# Substitutions in an antibody Fv against a HicB family antitoxin

A lone histidine stood on a helix at the binding site, a surface otherwise rich in acidic and nonpolar side chains. It belonged to the target, a bacterial HicB family antitoxin from a type II toxin-antitoxin system. Every structure and binding outcome described here was computed, and none was measured.

Target sequence: MDRRTYTVLLEPDPERGGFTATVPAIPEVVTEGDDETHALAMAREAIELYLRYADEKGLPLPVEPEPFRLAVVEVNVEALAAAE

Starting Fv: VH: QVQLQQSDAELVKPGASVKISCKASGYTSISSITHWAKQKPEQGLEWIGYIRPNNGDTKYNEKFKGKATLTADKSSSTAYMQLNSLTSEDSAVYFCKRNPKDHWGQGTTLTVSS VL: DIQMTQSPASLSVSVGETVTITCRASENAGFFVAWYQQKQGKSPQLLVYAADRLADGVPSRFSGSGSGTQYSLKINSLQSEDFGSYYCQHNFFLLLTFGGGTRLEIK

In silico complex, binder last:
Amino acid sequence: MDRRTYTVLLEPDPERGGFTATVPAIPEVVTEGDDETHALAMAREAIELYLRYADEKGLPLPVEPEPFRLAVVEVNVEALAAAE
Amino acid sequence: QVQLQQSDAELVKPGASVKISCKASGYTSISSITHWAKQKPEQGLEWIGYIRPNNGDTKYNEKFKGKATLTADKSSSTAYMQLNSLTSEDSAVYFCKRNPKDHWGQGTTLTVSS
Amino acid sequence: DIQMTQSPASLSVSVGETVTITCRASENAGFFVAWYQQKQGKSPQLLVYAADRLADGVPSRFSGSGSGTQYSLKINSLQSEDFGSYYCQHNFFLLLTFGGGTRLEIK
């Protein structure tokens, strides 16, 4: 059994709840879910279907050789806020 | 709550062009996709293509390549579809819709009449 | 490209009846099938997404089912507000395909 991992980005929806799920290695995959668990399940199904499609069509299979890393940076925006 | 407001109905002559707008208000996801669809009277829906408003990336149904051009203005949260070289076959209601979280505009009726 | 073949094209039924509308996909569509209701002169409204999940606010008399190439929308105990047109839709990695539609009319 060949197992692969893909980073899934979960964007919360502040109006309706739940999440939008996107996959950086596979921009064609955009799904949603009612909560985090559901959104990840939908993303997994979409990724698996996409990989099957890519294999059947002889397209390169997307790979994510190393996990994405999340970081937060603080920036100074005083120049943007200055009156012009 | 996302709402999509499309521009008013258009009555145009064959050979002209038209530009239909779809303005989003309320929260919109960075990941959202704006799709466009065509529906002739008493007929089904036909997908035209999509645009990613955040970066302008597009994809078209082959049937509509050369007929439709999709653009977006990120600062006004407005997507546009231009239809060129109009014929009576282009007379239809055109919808925009957003994915995910399915939202539809109210539709824009285009009538191409000699 | 996946084609969605929807049947029947029209139905004439009475309030209280149960109906089933089907879509056949030309290839495996997974669970990326949605169902829409469209009233005359209005935009489509989502009923079912992910093949079998009801959209918010949709009455429980609606249900979706299916996998692979066979998908169905079932409406139990039709109400007067259920008459209109119904469409299946496949989302194939942002490429959308609609079924031909089913017009549901009062008998």

Numbering runs sequentially along each chain and follows no antibody scheme. Binder residues are labelled heavy or light, and the parent is the best design at the time of each candidate.

## Heavy S31Y

Entry for heavy S31Y: relative to the parent, predicted binding deteriorated. In CDR-H1, heavy Ser31 had hydrogen-bonded to target Glu11. Tyrosine rested against target Glu11 and Thr22 but made no such bond, which suggested that ring packing was a poor exchange for a small donor beside the carboxylate.

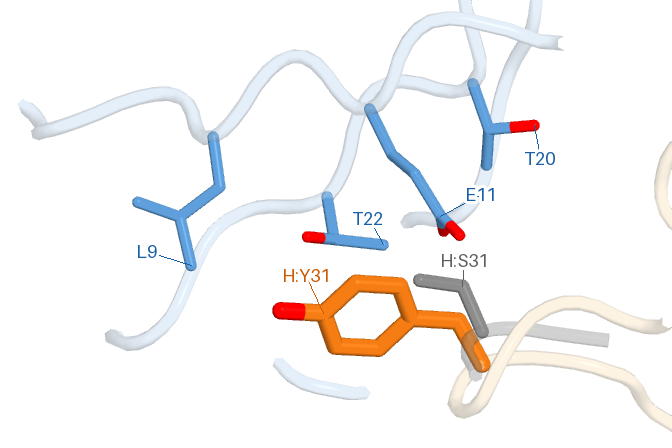
Heavy S31Y near target Glu11, Thr20 and Thr22, with the old side chain gray, the new one orange and target residues blue. The close-ups each come from a single predicted structure, whose polar contacts are dashed; the text counts only contacts that most of the models share.

## Heavy S29A

Introduced into this binder, heavy S29A was a neutral change for predicted binding. Alanine gave up this CDR-H1 serine's hydrogen bond to target Glu11 and only grazed that residue. Heavy Ser31 gained a backbone hydrogen bond to the same glutamate, perhaps covering the loss. The parent was kept.

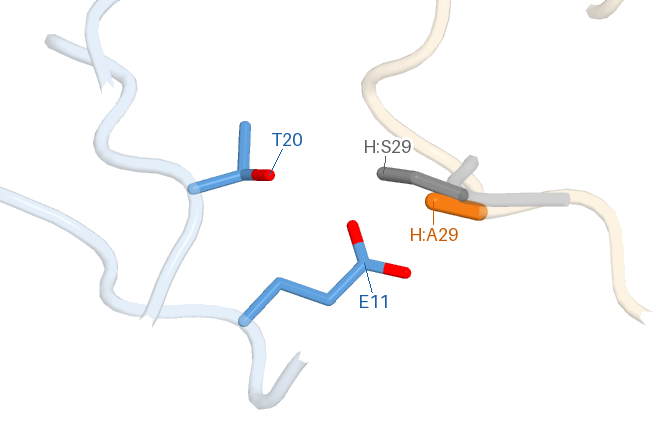
Heavy S29A with target Glu11 and Thr20.

## Light F93M

Summary for light F93M: a neutral change in the prediction. In CDR-L3, light Phe93 had lain against target Glu28, Val29, Leu49 and Tyr50. Methionine met target Glu28, Tyr50 and Tyr53, while light Phe92 shifted from target Tyr53 to Ala46 and Leu49. A flexible nonpolar side chain apparently served as well as the ring, but it was not adopted.

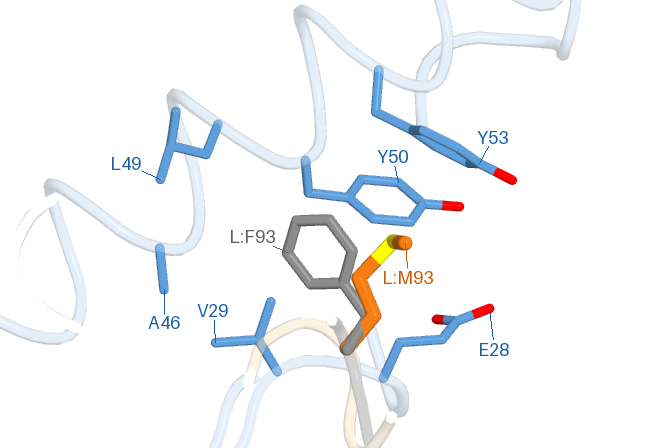
Light F93M among target Glu28, Val29, Leu49, Tyr50 and Tyr53.

## Light F93R

The verdict on light F93R was sharply reduced binding in the model. The complex could not be placed reliably, so arginine's contacts were unknown. A plausible cause was the cost of burying a charge where phenylalanine had covered target Val29, Leu49 and Tyr50.

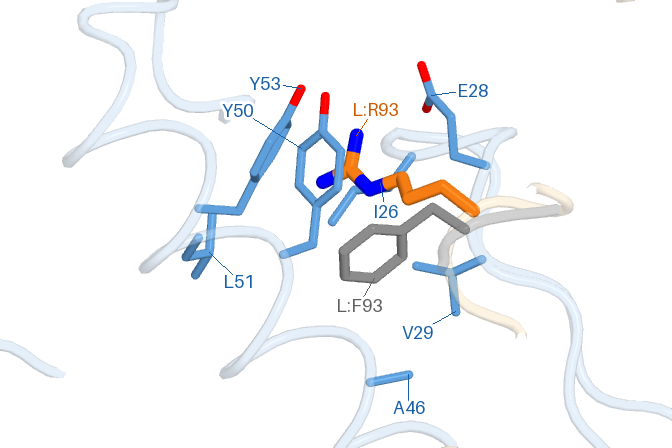
Light F93R laid onto the parent's pose, near target Glu28, Val29, Tyr50 and Tyr53.

## Light F92H

With light F92H in this binder, predicted binding stayed put. Histidine leaned on target Tyr53 as the CDR-L3 phenylalanine had, so that contact seemed to tolerate a smaller, more polar ring. Heavy Ser31 and Arg52 added contacts with target Glu11 and Pro27, respectively, without evident benefit, and the parent stood.

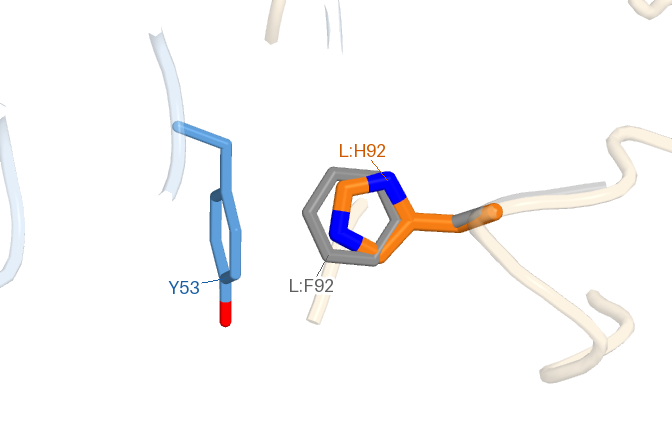
Light F92H beside target Tyr53.

## Light F93K

Assessed light F93K; the candidate was predicted to underperform the parent by a wide margin. No dependable pose emerged to show what replaced the phenylalanine's packing. Taken with arginine and methionine, lysine suggested that this position needed an uncharged, hydrophobic side chain, even with target Glu28 nearby.

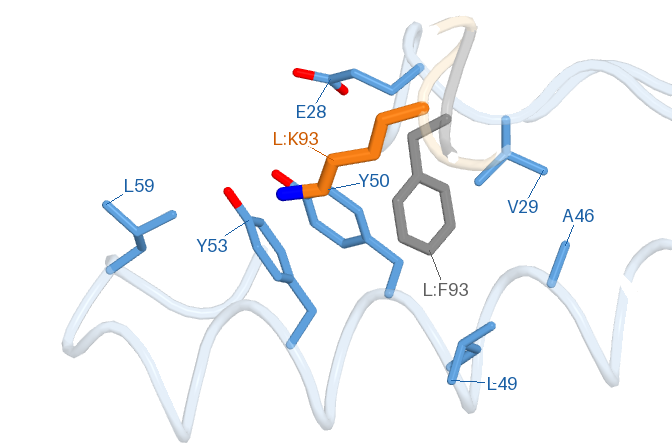
Light F93K laid onto the parent's pose, near target Glu28, Leu49, Tyr50 and Tyr53.

## Heavy Y27N

Entry for heavy Y27N: relative to the parent, modelled binding persisted essentially unchanged. The CDR-H1 tyrosine had hydrogen-bonded to target Glu11, packed against Pro14 and Glu15, and made a backbone bond with Glu15. Asparagine merely brushed the latter two, and heavy Val2 and Pro100 lost contacts too. New salt bridges, from heavy Lys101 to target Asp34 and from heavy Asp102 to target Arg16, may have compensated. Tyrosine was retained.

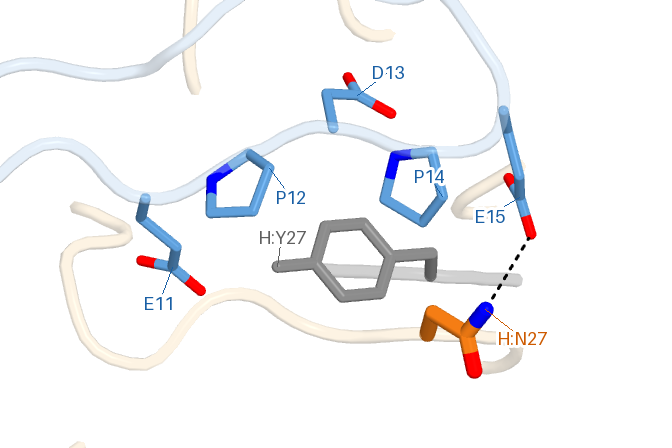
Heavy Y27N with target Glu11, Pro14 and Glu15.

## Heavy R52F

Introduced into this binder, heavy R52F was a setback for predicted binding. In CDR-H2, heavy Arg52 had donated a hydrogen bond to the backbone of target Pro27. A phenyl ring has no equivalent donor, which might explain the decline, although the new pose was too uncertain to confirm it.

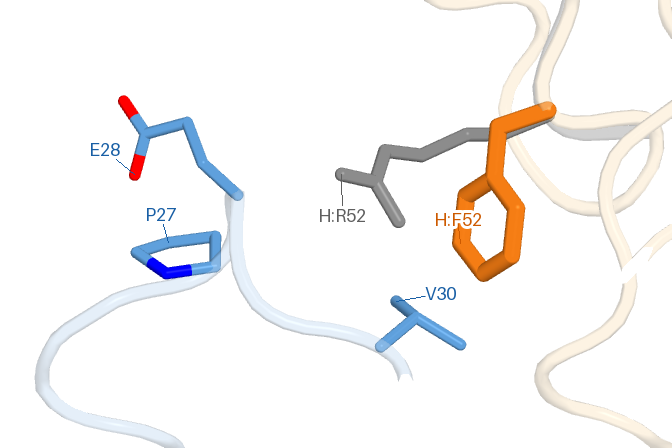
Heavy R52F near target Pro27, Glu28 and Val30.

## Heavy S29H

Summary for heavy S29H: a neutral change in computed binding. Serine had bonded only to target Glu11, whereas histidine hydrogen-bonded to target Glu11, Asp13 and Thr20. The richer network did not explain the flat outcome. With alanine also neutral, bonds from this position seemed to offer little net gain, and serine stayed.

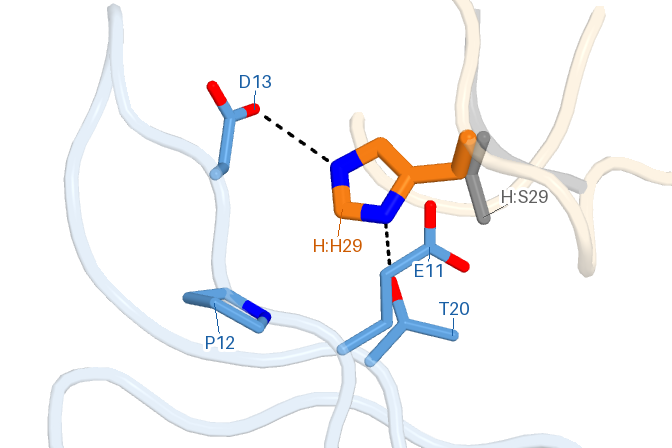
Heavy S29H with target Glu11, Asp13 and Thr20.

## Light F92L

The verdict on light F92L was improved predicted binding. Phenylalanine had rested on target Tyr53, but leucine settled against Ala46 and Leu49, about a turn apart on the target helix. Light Phe32 also reached target Met42 and light Tyr49 packed against target Asp34, while light Phe93 lost target Val29. The branched side chain probably fitted this helical face better than either ring tried. This candidate became the parent.

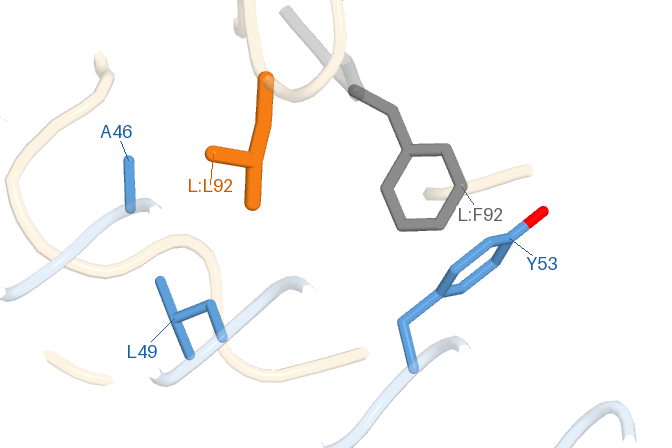
Light F92L beside target Ala46, Leu49 and Tyr53.

## Heavy N99R

With heavy N99R added, predicted binding went up. The CDR-H3 asparagine had made no lasting target contact. Arginine formed salt bridges with target Asp13 and Glu32 and packed along the latter, though it also approached the like-charged target Arg16.

Heavy Lys101 and Asp102 gained salt bridges to target Asp34 and Arg16, respectively, while heavy Pro100 left target Thr20 and Val30. Charge pairing on this acidic surface appeared to outweigh the costs, and the substitution was carried forward with light F92L.

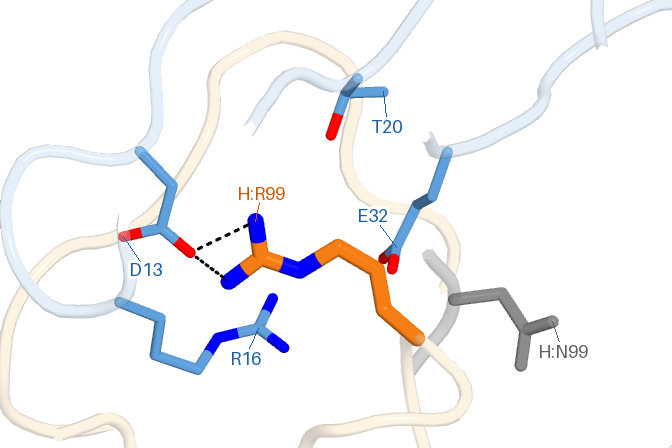
Heavy N99R among target Asp13, Arg16, Thr20 and Glu32.

## Light G30Y

Assessed light G30Y; in the model, the candidate fell far below the parent. The CDR-L1 glycine had only skimmed target Glu45 and Leu49. Tyrosine packed against target Leu49 and hydrogen-bonded to Glu56, but light Asn28 lost target Leu49, light Phe32 lost target Thr31, and heavy Lys101 lost its bridge to target Asp34. The added bulk, or the loss of glycine's backbone freedom, may have disturbed how the Fv sat.

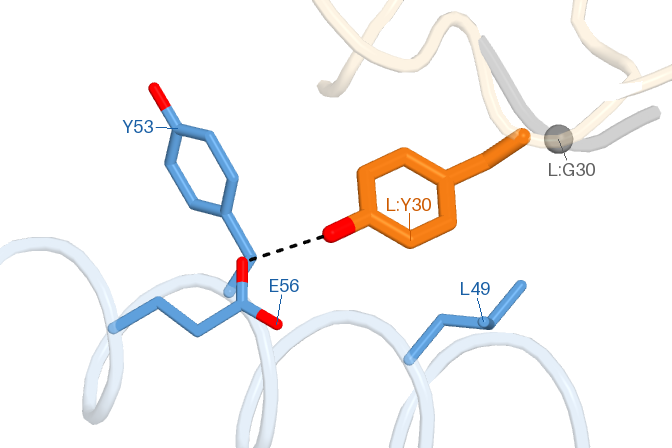
Light G30Y near target Leu49, Tyr53 and Glu56, with the parent laid onto the new pose.

## Light R53K

Entry for light R53K: relative to the parent, computed binding deteriorated. In CDR-L2, arginine had formed a salt bridge with target Asp34 and had both packed against and hydrogen-bonded to target His38. Lysine kept only the packing. Positive charge alone seemed insufficient, probably because arginine's broad guanidinium group could engage both partners at once.

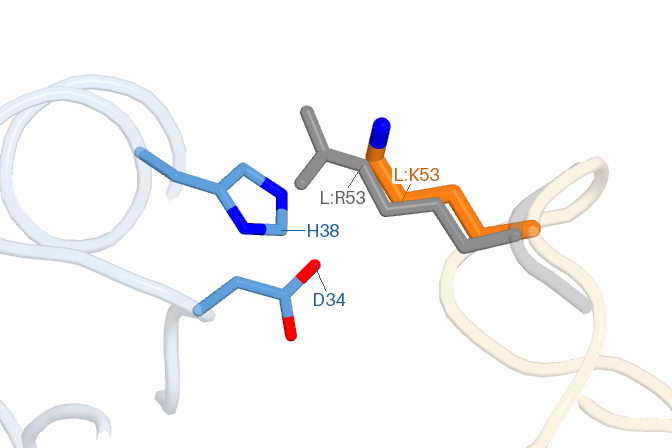
Light R53K with target Asp34 and His38.

## Light L92P

Introduced into this binder, light L92P was a major setback for predicted binding. Leucine's packing against target Ala46 and Leu49 dwindled to glancing contact with those residues and Thr31, and light Asn28 lost target Leu49. Proline's short ring probably could not reach as the other side chains tried here had, and its constrained backbone may have distorted CDR-L3.

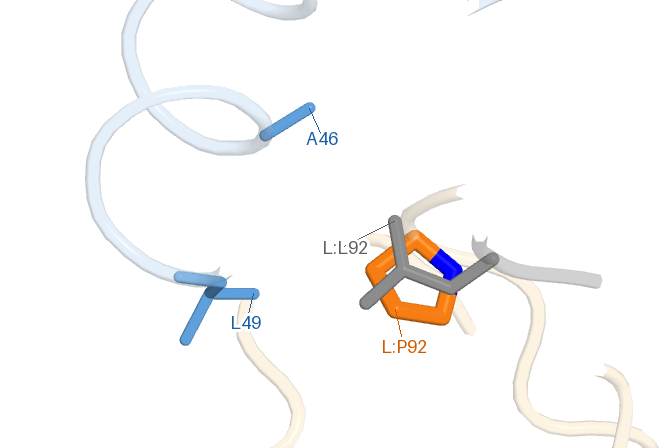
Light L92P beside target Ala46 and Leu49.

## Light F31S

Summary for light F31S: a predicted improvement. The CDR-L1 phenylalanine had lain against target Met42 and Glu45. Serine still touched the methionine and now hydrogen-bonded to the glutamate through both side chain and backbone. A small donor apparently suited this carboxylate better than a nonpolar ring.

Elsewhere, heavy Ser31 gained packing against target Thr20 and heavy Arg99 no longer crowded target Arg16, although light Asn28 lost target Leu49. The substitution was kept.

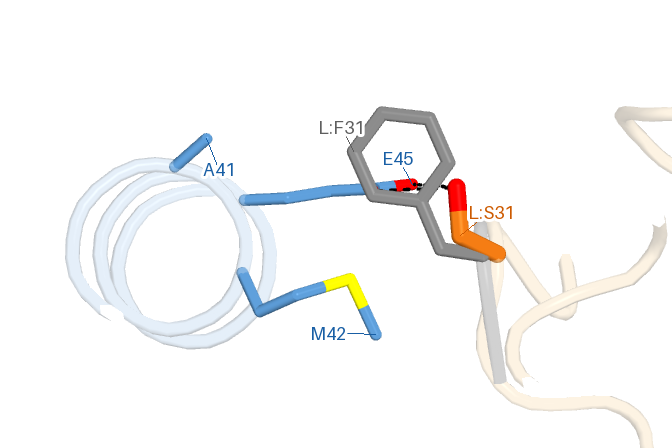
Light F31S with target Ala41, Met42 and Glu45.

## Light F92L + heavy N99R + light F31S

The best design combined these three substitutions. It was predicted to bind far better than the starting Fv, and its interface was modelled with confidence.

Final Fv: VH: QVQLQQSDAELVKPGASVKISCKASGYTSISSITHWAKQKPEQGLEWIGYIRPNNGDTKYNEKFKGKATLTADKSSSTAYMQLNSLTSEDSAVYFCKRRPKDHWGQGTTLTVSS VL: DIQMTQSPASLSVSVGETVTITCRASENAGSFVAWYQQKQGKSPQLLVYAADRLADGVPSRFSGSGSGTQYSLKINSLQSEDFGSYYCQHNLFLLLTFGGGTRLEIK

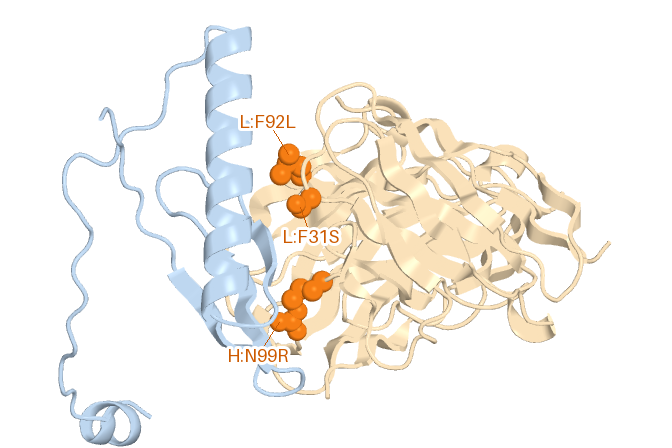
The whole final complex, with the target pale blue, the binder pale orange and the side chains of light F92L + heavy N99R + light F31S as orange spheres.

## What the predictions favored

Along the target helix, the predictions favored hydrophobic cover from the light chain: leucine at 92 against target Ala46 and Leu49, and phenylalanine or methionine at 93 against target Tyr50. Light Phe32 also packed broadly there, though it was never varied.

At the target's acidic residues, they favored well-placed donors and arginines. Serine at heavy 31 served target Glu11, and serine at light 31 served target Glu45. Heavy Arg99 paired with target Asp13 and lay along Glu32, while light Arg53 linked target Asp34 and His38. Heavy Arg52, bonded to the backbone of target Pro27, also appeared worth keeping. Heavy positions 27 and 29 tolerated the replacements tried.

The predictions argued most strongly against positive charge at light 93, proline at light 92 and tyrosine in place of light Gly30. They also disfavored the aromatic rings tried at position 31 of either chain and at heavy 52, and lysine as a stand-in for light Arg53.